Student: The target is a sigma factor from Streptomyces: MTSDEALIRTLYAEHGKALLSYATRLSGDREVAEDVVQETLIRAWRQPEAMANPAMSRRGWLLTVVRDTVIDRFRAEPARSR
The starting nanobody is: QVQLQESGGGLVQAGGSLRLSCAASGGITNFPIMGWFRQAPGKEREFVAASVRSDGSTYYADSVRGRFTISRDNAKNTVYLEMNSLKPEDTAVYYCAAVLLPVTDRRNPRRYYFWGQGTQVTVSS

The two are predicted to dock like this:
Amino acid sequence: MTSDEALIRTLYAEHGKALLSYATRLSGDREVAEDVVQETLIRAWRQPEAMANPAMSRRGWLLTVVRDTVIDRFRAEPARSR
Amino acid sequence: QVQLQESGGGLVQAGGSLRLSCAASGGITNFPIMGWFRQAPGKEREFVAASVRSDGSTYYADSVRGRFTISRDNAKNTVYLEMNSLKPEDTAVYYCAAVLLPVTDRRNPRRYYFWGQGTQVTVSS
């Protein structure tokens, strides 16, 4: 298991329930919330300096990313190009 | 960064066989679910097969069941699609895809966050 994989799994173990709960409240849809949490953890993985920054709590930052991700998905209207 | 690289596509006669490979590399290689999707010209992307790492479960679209076999080599971070008894309607670009977290709806392409670039499979009649 790479250190990147370990980080993602640790974040999910520590914060996943809170992130899912918040995402579900914001989106009203559990499947959307699961997708949002996955995207949130990927964003965290891509920004490790934000996760290491003592000026912001890790959970607070993750919850902010959840909110922003739900907002972005809402703006992007699900007129899927299939 | 994460890369999914497909290989093994090509031109084959109806009734023939091909084996597709998808190697995962980069920062994340050990995905809970890896799968295959395909898209024919003018059609929507459709589910083909998925493999679950934790218990080795496999899932197939009805149109390919009995003809296609998905398998994994976890030591190589690679998923395979063995395609037998190929038909012209199997002609499509085949995409490898992966999910970062365990999910129950493995057939929905929206659940897959990581995607390969695709490999063309053409089955001549």

Tutor: All structures and binding changes here are computed predictions, not laboratory measurements.

Student: Numbering sequentially along each chain, what happens when the binder takes arginine in place of Asn30, tyrosine in place of Arg110, glutamine in place of Arg111 and leucine in place of Tyr113?

Tutor: This mutant underperforms the starting design in silico. Neither has a reliable placement on the target, so contacts cannot explain the difference.

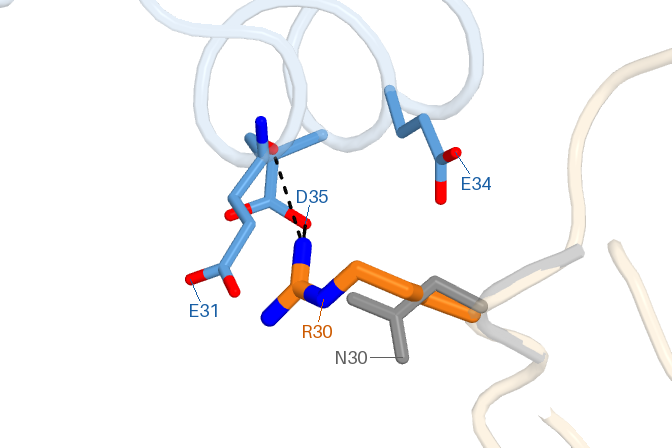
Arginine in place of Asn30 near target Glu31, Glu34 and Asp35, with the old binder overlaid on the new pose (old side chain gray, new orange, target residues blue). Throughout, dashed lines are the polar contacts of just the one model drawn; a bond that most other predictions lack is treated as absent in the text.

Student: What about alanine in place of Gly27 and glycine in place of Asp105?

Tutor: Predicted binding improves, and both mutations are carried forward. A definite pose emerges, with Ala27 in CDR1 resting against target Asp4 and hydrogen-bonding through its backbone to Thr2. Gly105 in CDR3 only grazes target Glu31. Alanine may steady its loop, but the two contributions cannot be separated.

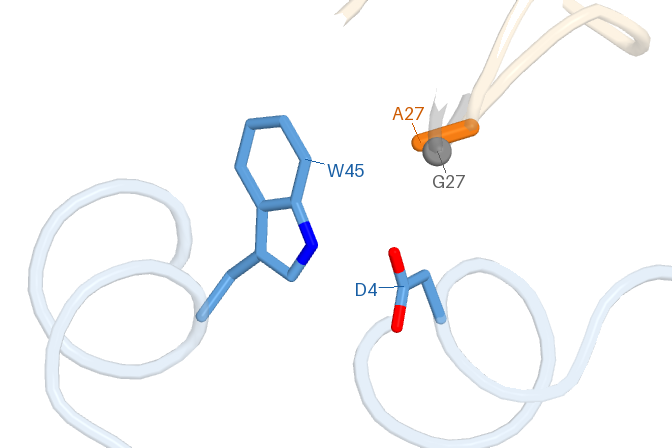
Alanine in place of Gly27, with target Asp4 and Trp45.

Student: And threonine in place of Leu100?

Tutor: The calculation strongly disfavors it. This CDR3 leucine lies against target Ile8, Gln38 and Ile42, with backbone hydrogen bonds to Arg9 and Gln38. With threonine, the binder has no dependable pose. A shorter, more polar side chain probably cannot cover that largely hydrophobic patch.

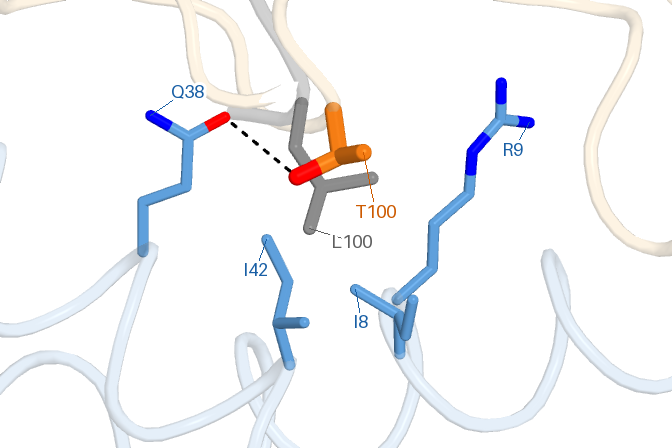
Threonine in place of Leu100, with target Ile8, Arg9, Gln38 and Ile42.

Student: How about glycine in place of Ala27, leucine in place of Phe31, asparagine in place of Pro102 and phenylalanine in place of Tyr113?

Tutor: That mutant is far inferior by the score, and its placement is uncertain. In the best design so far, binder Phe31 makes no consistent contact, but Pro102 meets target Tyr12, and Tyr113 hydrogen-bonds to target Glu39 and the Asp35 backbone. Phenylalanine lacks the hydroxyl for such bonds, though any of the mutations, including the reversal at 27, could be responsible.

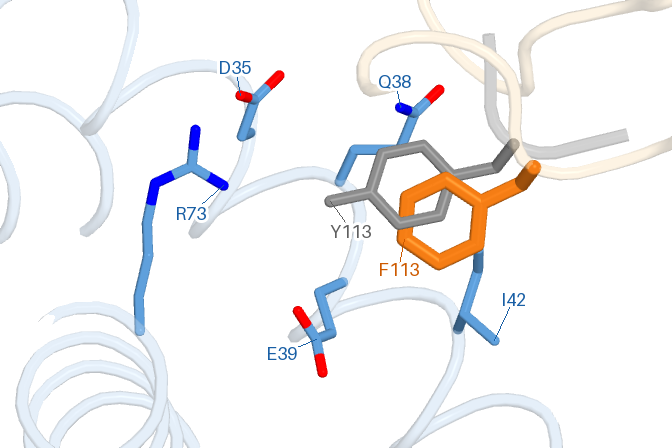
Phenylalanine in place of Tyr113, with target Asp35, Gln38, Glu39 and Ile42.

Student: What does lysine in place of Tyr113 do?

Tutor: It outperforms the best design so far by a wide margin in silico and is kept. Lysine trades tyrosine's hydrogen bonds for salt bridges to target Asp35 and Glu39, while still lying against Gln38 and Ile42. Pairing with both acids plausibly outweighs the nearby positive charge of target Arg73. Binder Phe114 also gains contact with Ile42, and Val103 picks up packing against Gln38 as Leu100 loses it.

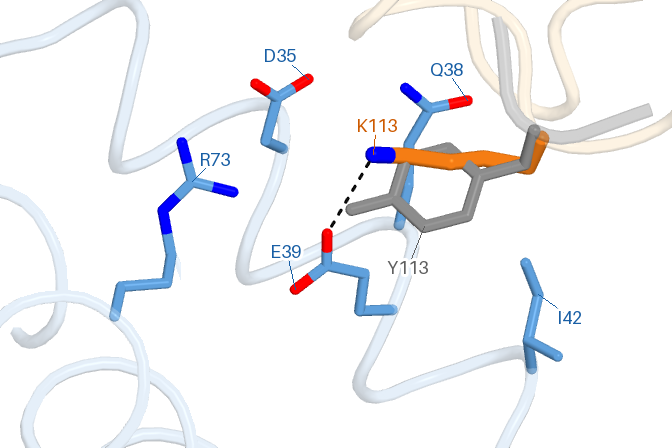
Lysine in place of Tyr113, with target Asp35, Glu39, Ile42 and Arg73.

Student: What of asparagine in place of Gly26 and isoleucine in place of Val103?

Tutor: Predicted binding is greatly reduced. Binder position 26 skims target Thr2 either way, but Ile103 only brushes Glu34 and Gln38, where valine sits snugly. In CDR1, Thr29 gains a hydrogen bond to target Glu5, while Ala27 stops packing against Asp4 and Ile28 against Ile8. Either mutation might unsettle the fit.

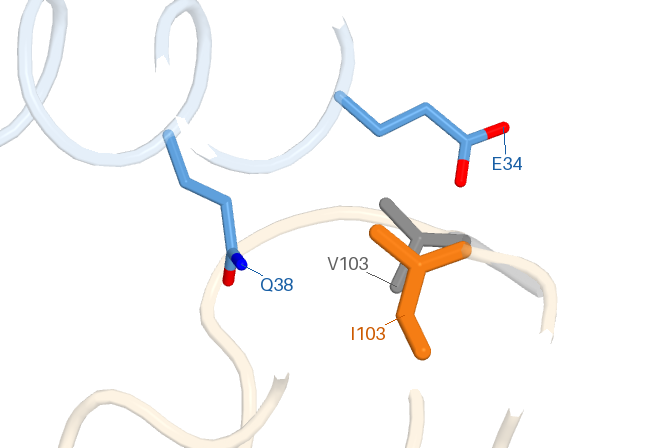
Isoleucine in place of Val103, with target Glu34 and Gln38.

Student: And isoleucine in place of Val103 with tyrosine in place of Phe114?

Tutor: The pair is predicted to be very damaging. Ile103 keeps target Glu34 but loses Gln38, and Tyr114 hardly reaches target Ile42 and Trp45, both of which phenylalanine packs against. Binder Lys113 also loses Ile42, and Arg110 its salt bridge to target Glu77. A hydroxyl may suit that hydrophobic surface poorly, but Ile103 could share the blame.

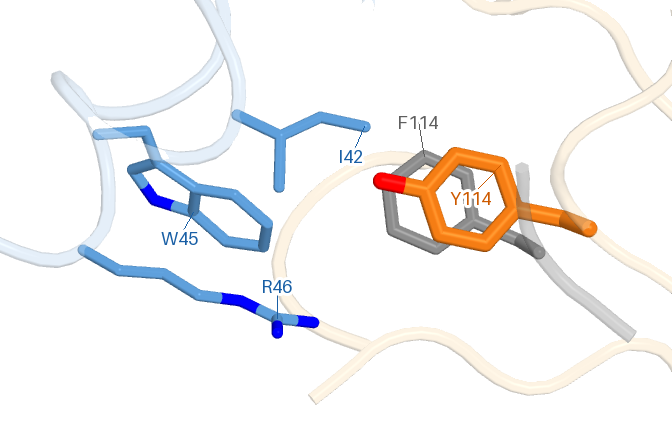
Tyrosine in place of Phe114, with target Ile42, Trp45 and Arg46.

Student: What happens with threonine in place of Ile28?

Tutor: It underperforms badly in silico. Isoleucine spans target Glu5, Ile8 and Trp45, whereas threonine retains only Glu5. Backbone hydrogen bonds from binder Ala27 to Thr2 and from Asn30 to Glu5 disappear too. The larger hydrophobic side chain seems to hold CDR1 against the target.

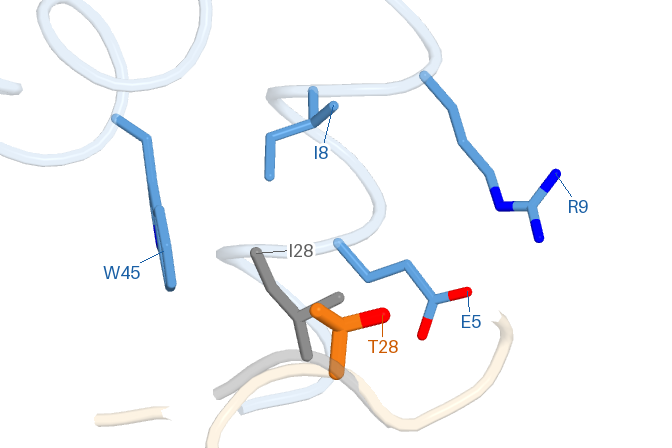
Threonine in place of Ile28, with target Glu5, Ile8 and Trp45.

Student: How about arginine in place of Gly26 and leucine in place of Val99?

Tutor: This mutant is heavily disfavored by the calculation, with no trustworthy pose. The original residues only skim target Thr2 and Gln38, respectively, so lost contacts explain little. Added bulk or altered loop shape might matter.

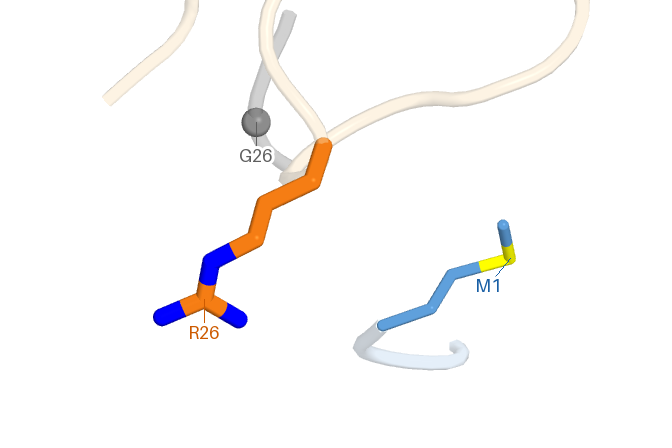
Arginine in place of Gly26, with target Met1.

Student: Suppose the binder has proline in place of Gly26, isoleucine in place of Thr29, glutamate in place of Asn30 and tyrosine in place of Arg111?

Tutor: Predicted binding drops sharply, and no clear pose remains. In the best design so far, Thr29 and Asn30 make backbone hydrogen bonds to target Glu5. Arg111 forms a salt bridge with target Asp35 and hydrogen bonds with Glu31 and Gln38. Removing its charge and adding an acid near Glu5 both look unfavorable, though neither is tested alone.

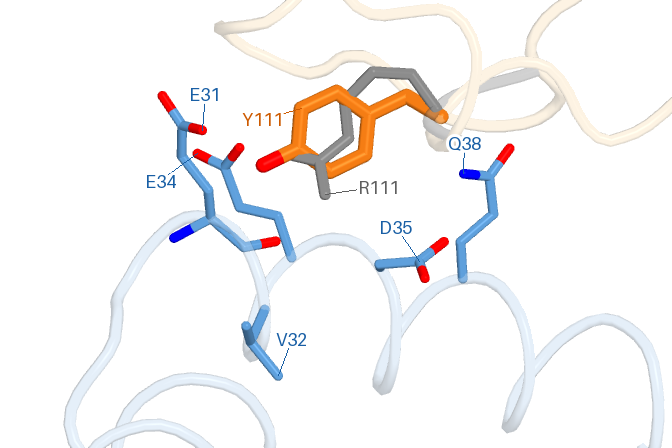
Tyrosine in place of Arg111, with target Glu31, Glu34, Asp35 and Gln38.

Student: What about threonine in place of Val99, isoleucine in place of Pro102, and phenylalanine in place of both Val103 and Arg111?

Tutor: It is much inferior by the score and cannot be placed reliably. Phenylalanine cannot reproduce arginine's salt bridge, and the mutations also replace the residues touching target Tyr12 and Glu34. The cause could lie anywhere among these CDR3 changes.

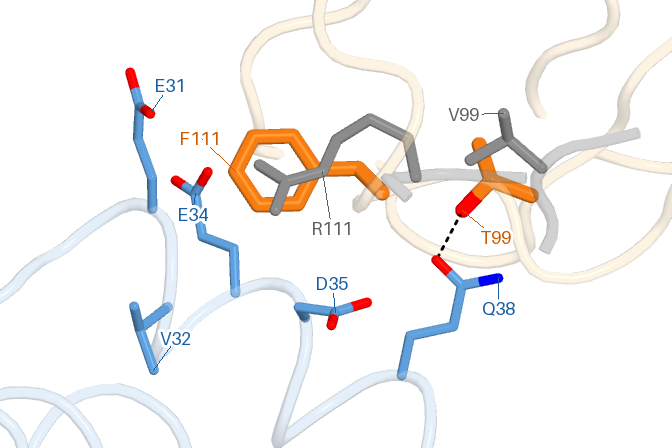
Phenylalanine in place of Arg111 and threonine in place of Val99, with target Glu31, Glu34, Asp35 and Gln38.

Student: And methionine in place of Phe114?

Tutor: That mutation alone is predicted to be highly damaging. Methionine makes only glancing contact with target Ile42 and Trp45. Since tyrosine also sits loosely there, the site appears to need phenylalanine's particular flat, nonpolar shape, beyond mere hydrophobicity.

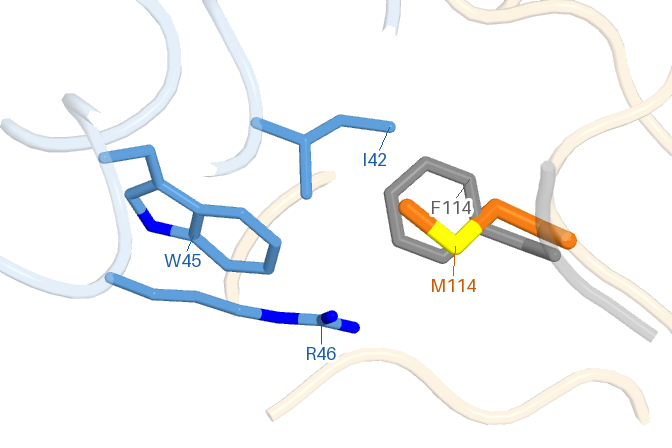
Methionine in place of Phe114, with target Ile42, Trp45 and Arg46.

Student: What does threonine in place of Arg110 do?

Tutor: Predicted binding is essentially unchanged, so arginine stays. It forms a salt bridge with target Glu77 but also sits near the like charge of Arg73. Threonine gives up both and hydrogen-bonds to target Asp35, and these effects may roughly cancel.

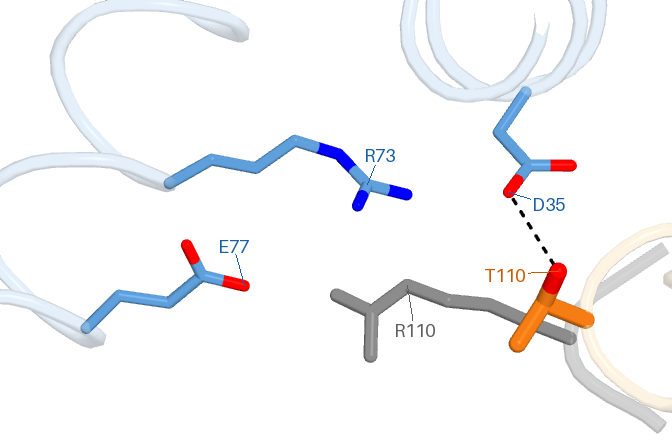
Threonine in place of Arg110, with target Asp35, Arg73 and Glu77.

Student: How about histidine in place of Thr29 and proline in place of Val99?

Tutor: They are predicted to be tolerated, with no clear gain, and are not adopted here. His29 retains the bond to target Glu5, which uses the binder's backbone, and Pro99 grazes Gln38 as valine does. Binder Leu100 shifts from target Ile42 to Leu41, and Pro102 leaves Tyr12, apparently at little net cost.

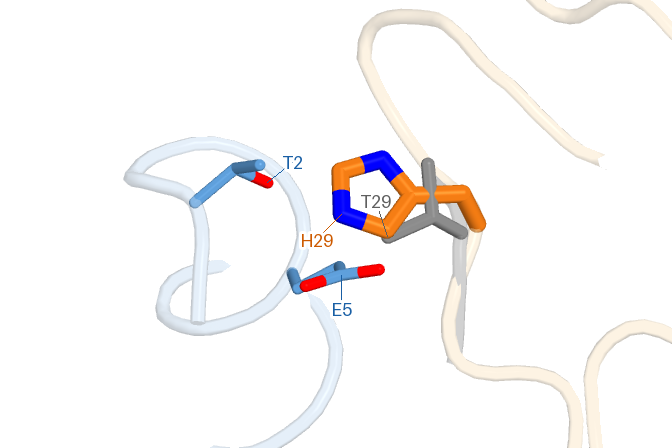
Histidine in place of Thr29, with target Thr2 and Glu5.

Student: What of lysine in place of both Ile28 and Thr29, tyrosine in place of Arg110 and histidine in place of Arg111?

Tutor: The calculation disfavors this mutant by a large margin. Lys28 reaches target Glu5 and Trp45 but misses Ile8, while Lys29 keeps the backbone bond. Tyr110 and His111 both touch target Asp35, yet the arginines' salt bridges are gone. Binder Lys113 also stops packing against Asp35, and Phe114 against Ile42. Touching the acids may be a poor substitute for pairing with them, although the mutations are not separated.

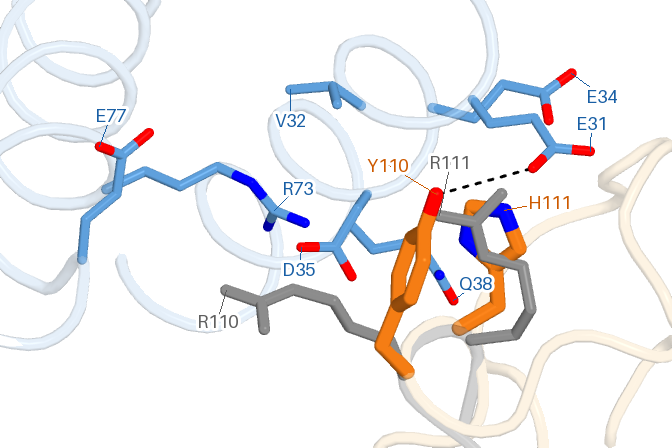
Histidine in place of Arg111 and tyrosine in place of Arg110, with target Glu31, Glu34, Asp35, Arg73 and Glu77.

Student: And glycine in place of Pro32, methionine in place of Leu100, leucine in place of Pro102 and glutamine in place of Phe114?

Tutor: Predicted binding falls steeply, leaving no credible pose. Binder Pro32 has no lasting target contact, but Leu100, Pro102 and Phe114 together cover target Ile8, Tyr12, Ile42 and Trp45. Disturbing that hydrophobic cover is a likely cause, given the single mutations at 100 and 114.

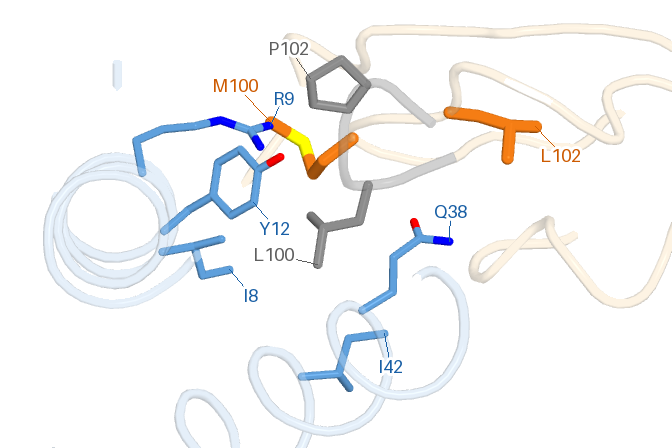
Methionine in place of Leu100 and leucine in place of Pro102, overlaid on the earlier design's pose, with target Ile8, Tyr12, Gln38 and Ile42.

Student: What about histidine in place of Thr29, proline in place of Val99, aspartate in place of Gly105 and lysine in place of Arg106?

Tutor: The combination is predicted to be advantageous and becomes the best design so far. His29 and Pro99 behave as before, Leu100 again moves from target Ile42 to Leu41, and Pro102 and Ile28 lose Tyr12 and Ile8, respectively. Because the first two mutations are neutral together, the additions at 105 and 106 seem to tip the balance. The contacts do not show why: the restored Asp105 lies near the like charge of target Glu31, and neither residue at 106 steadily touches the target.

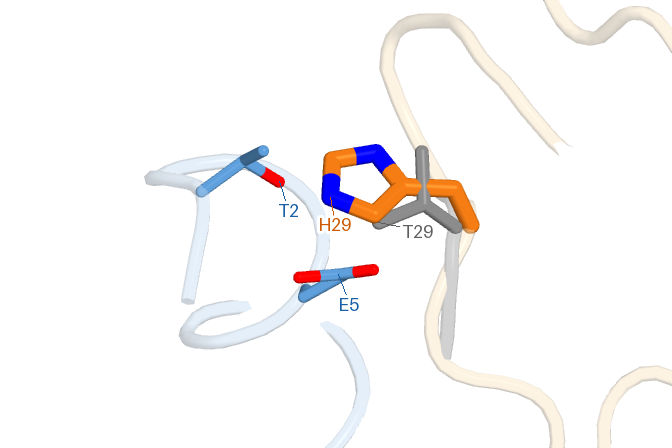
Histidine in place of Thr29, with target Thr2 and Glu5.

Student: And glutamine in place of Gly26 with asparagine in place of Arg111?

Tutor: This mutant underperforms severely in silico and has no settled pose. In the best design so far, Arg111 forms salt bridges with both target Glu31 and Asp35, which short, neutral asparagine cannot do. Gly26 only brushes target Thr2, but its flexibility may matter too.

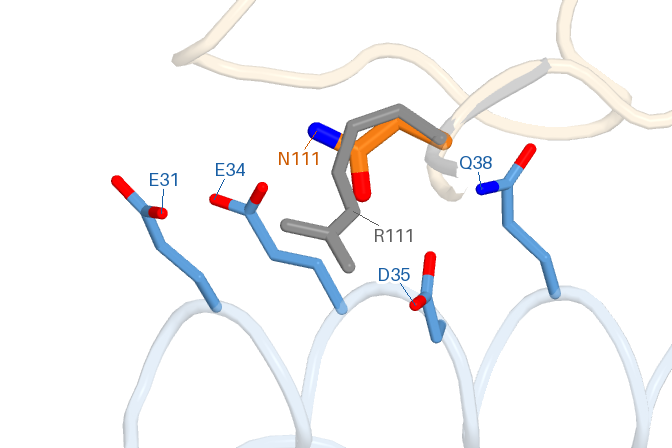
Asparagine in place of Arg111, overlaid on the earlier design's pose, with target Glu31, Glu34, Asp35 and Gln38.

Student: Which design is best overall?

Tutor: The one carrying Ala27, His29, Pro99, Lys106 and Lys113, with Asp105 back as it began. It has a confidently modelled interface and is far superior to the start by the score.
Its sequence is: QVQLQESGGGLVQAGGSLRLSCAASGAIHNFPIMGWFRQAPGKEREFVAASVRSDGSTYYADSVRGRFTISRDNAKNTVYLEMNSLKPEDTAVYYCAAPLLPVTDKRNPRRYKFWGQGTQVTVSS

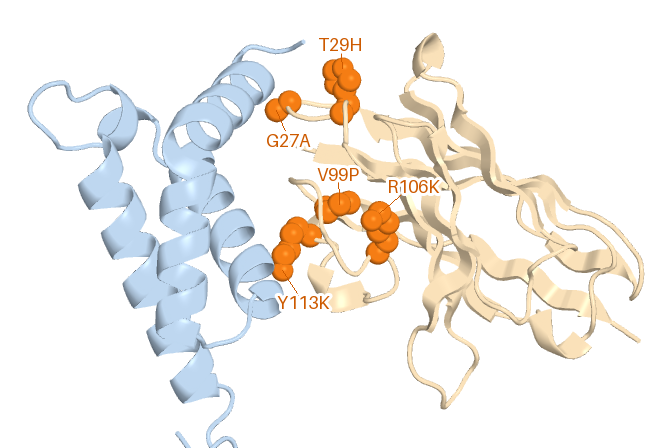
The final complex, with the target pale blue, the binder pale orange and side chains that differ from the start as orange spheres.

Student: What does this target want from a binder?

Tutor: The predictions favor positive side chains facing its acidic helix: binder Lys113 between target Asp35 and Glu39, and probably Arg111 against Glu31 and Asp35. They also favor well-fitted hydrophobic residues: binder Leu100 on target Ile8 and Leu41, Phe114 on Ile42 and Trp45, and Ile28 on Trp45. Binder Leu101, never varied, adds packing against target Tyr12, Val37, Gln38 and Leu41. Hydrogen bonds tie CDR1 to target Thr2 and Glu5, and CDR3 to Glu34 and Gln38.

Binder positions 29, 99 and 110 accept some change. The calculations argue against small polar residues at 28 or 100, and against a flexible substitute for the ring at 114. Replacing Gly26, Val103 or Arg111 also looks best avoided, though those positions change only alongside others.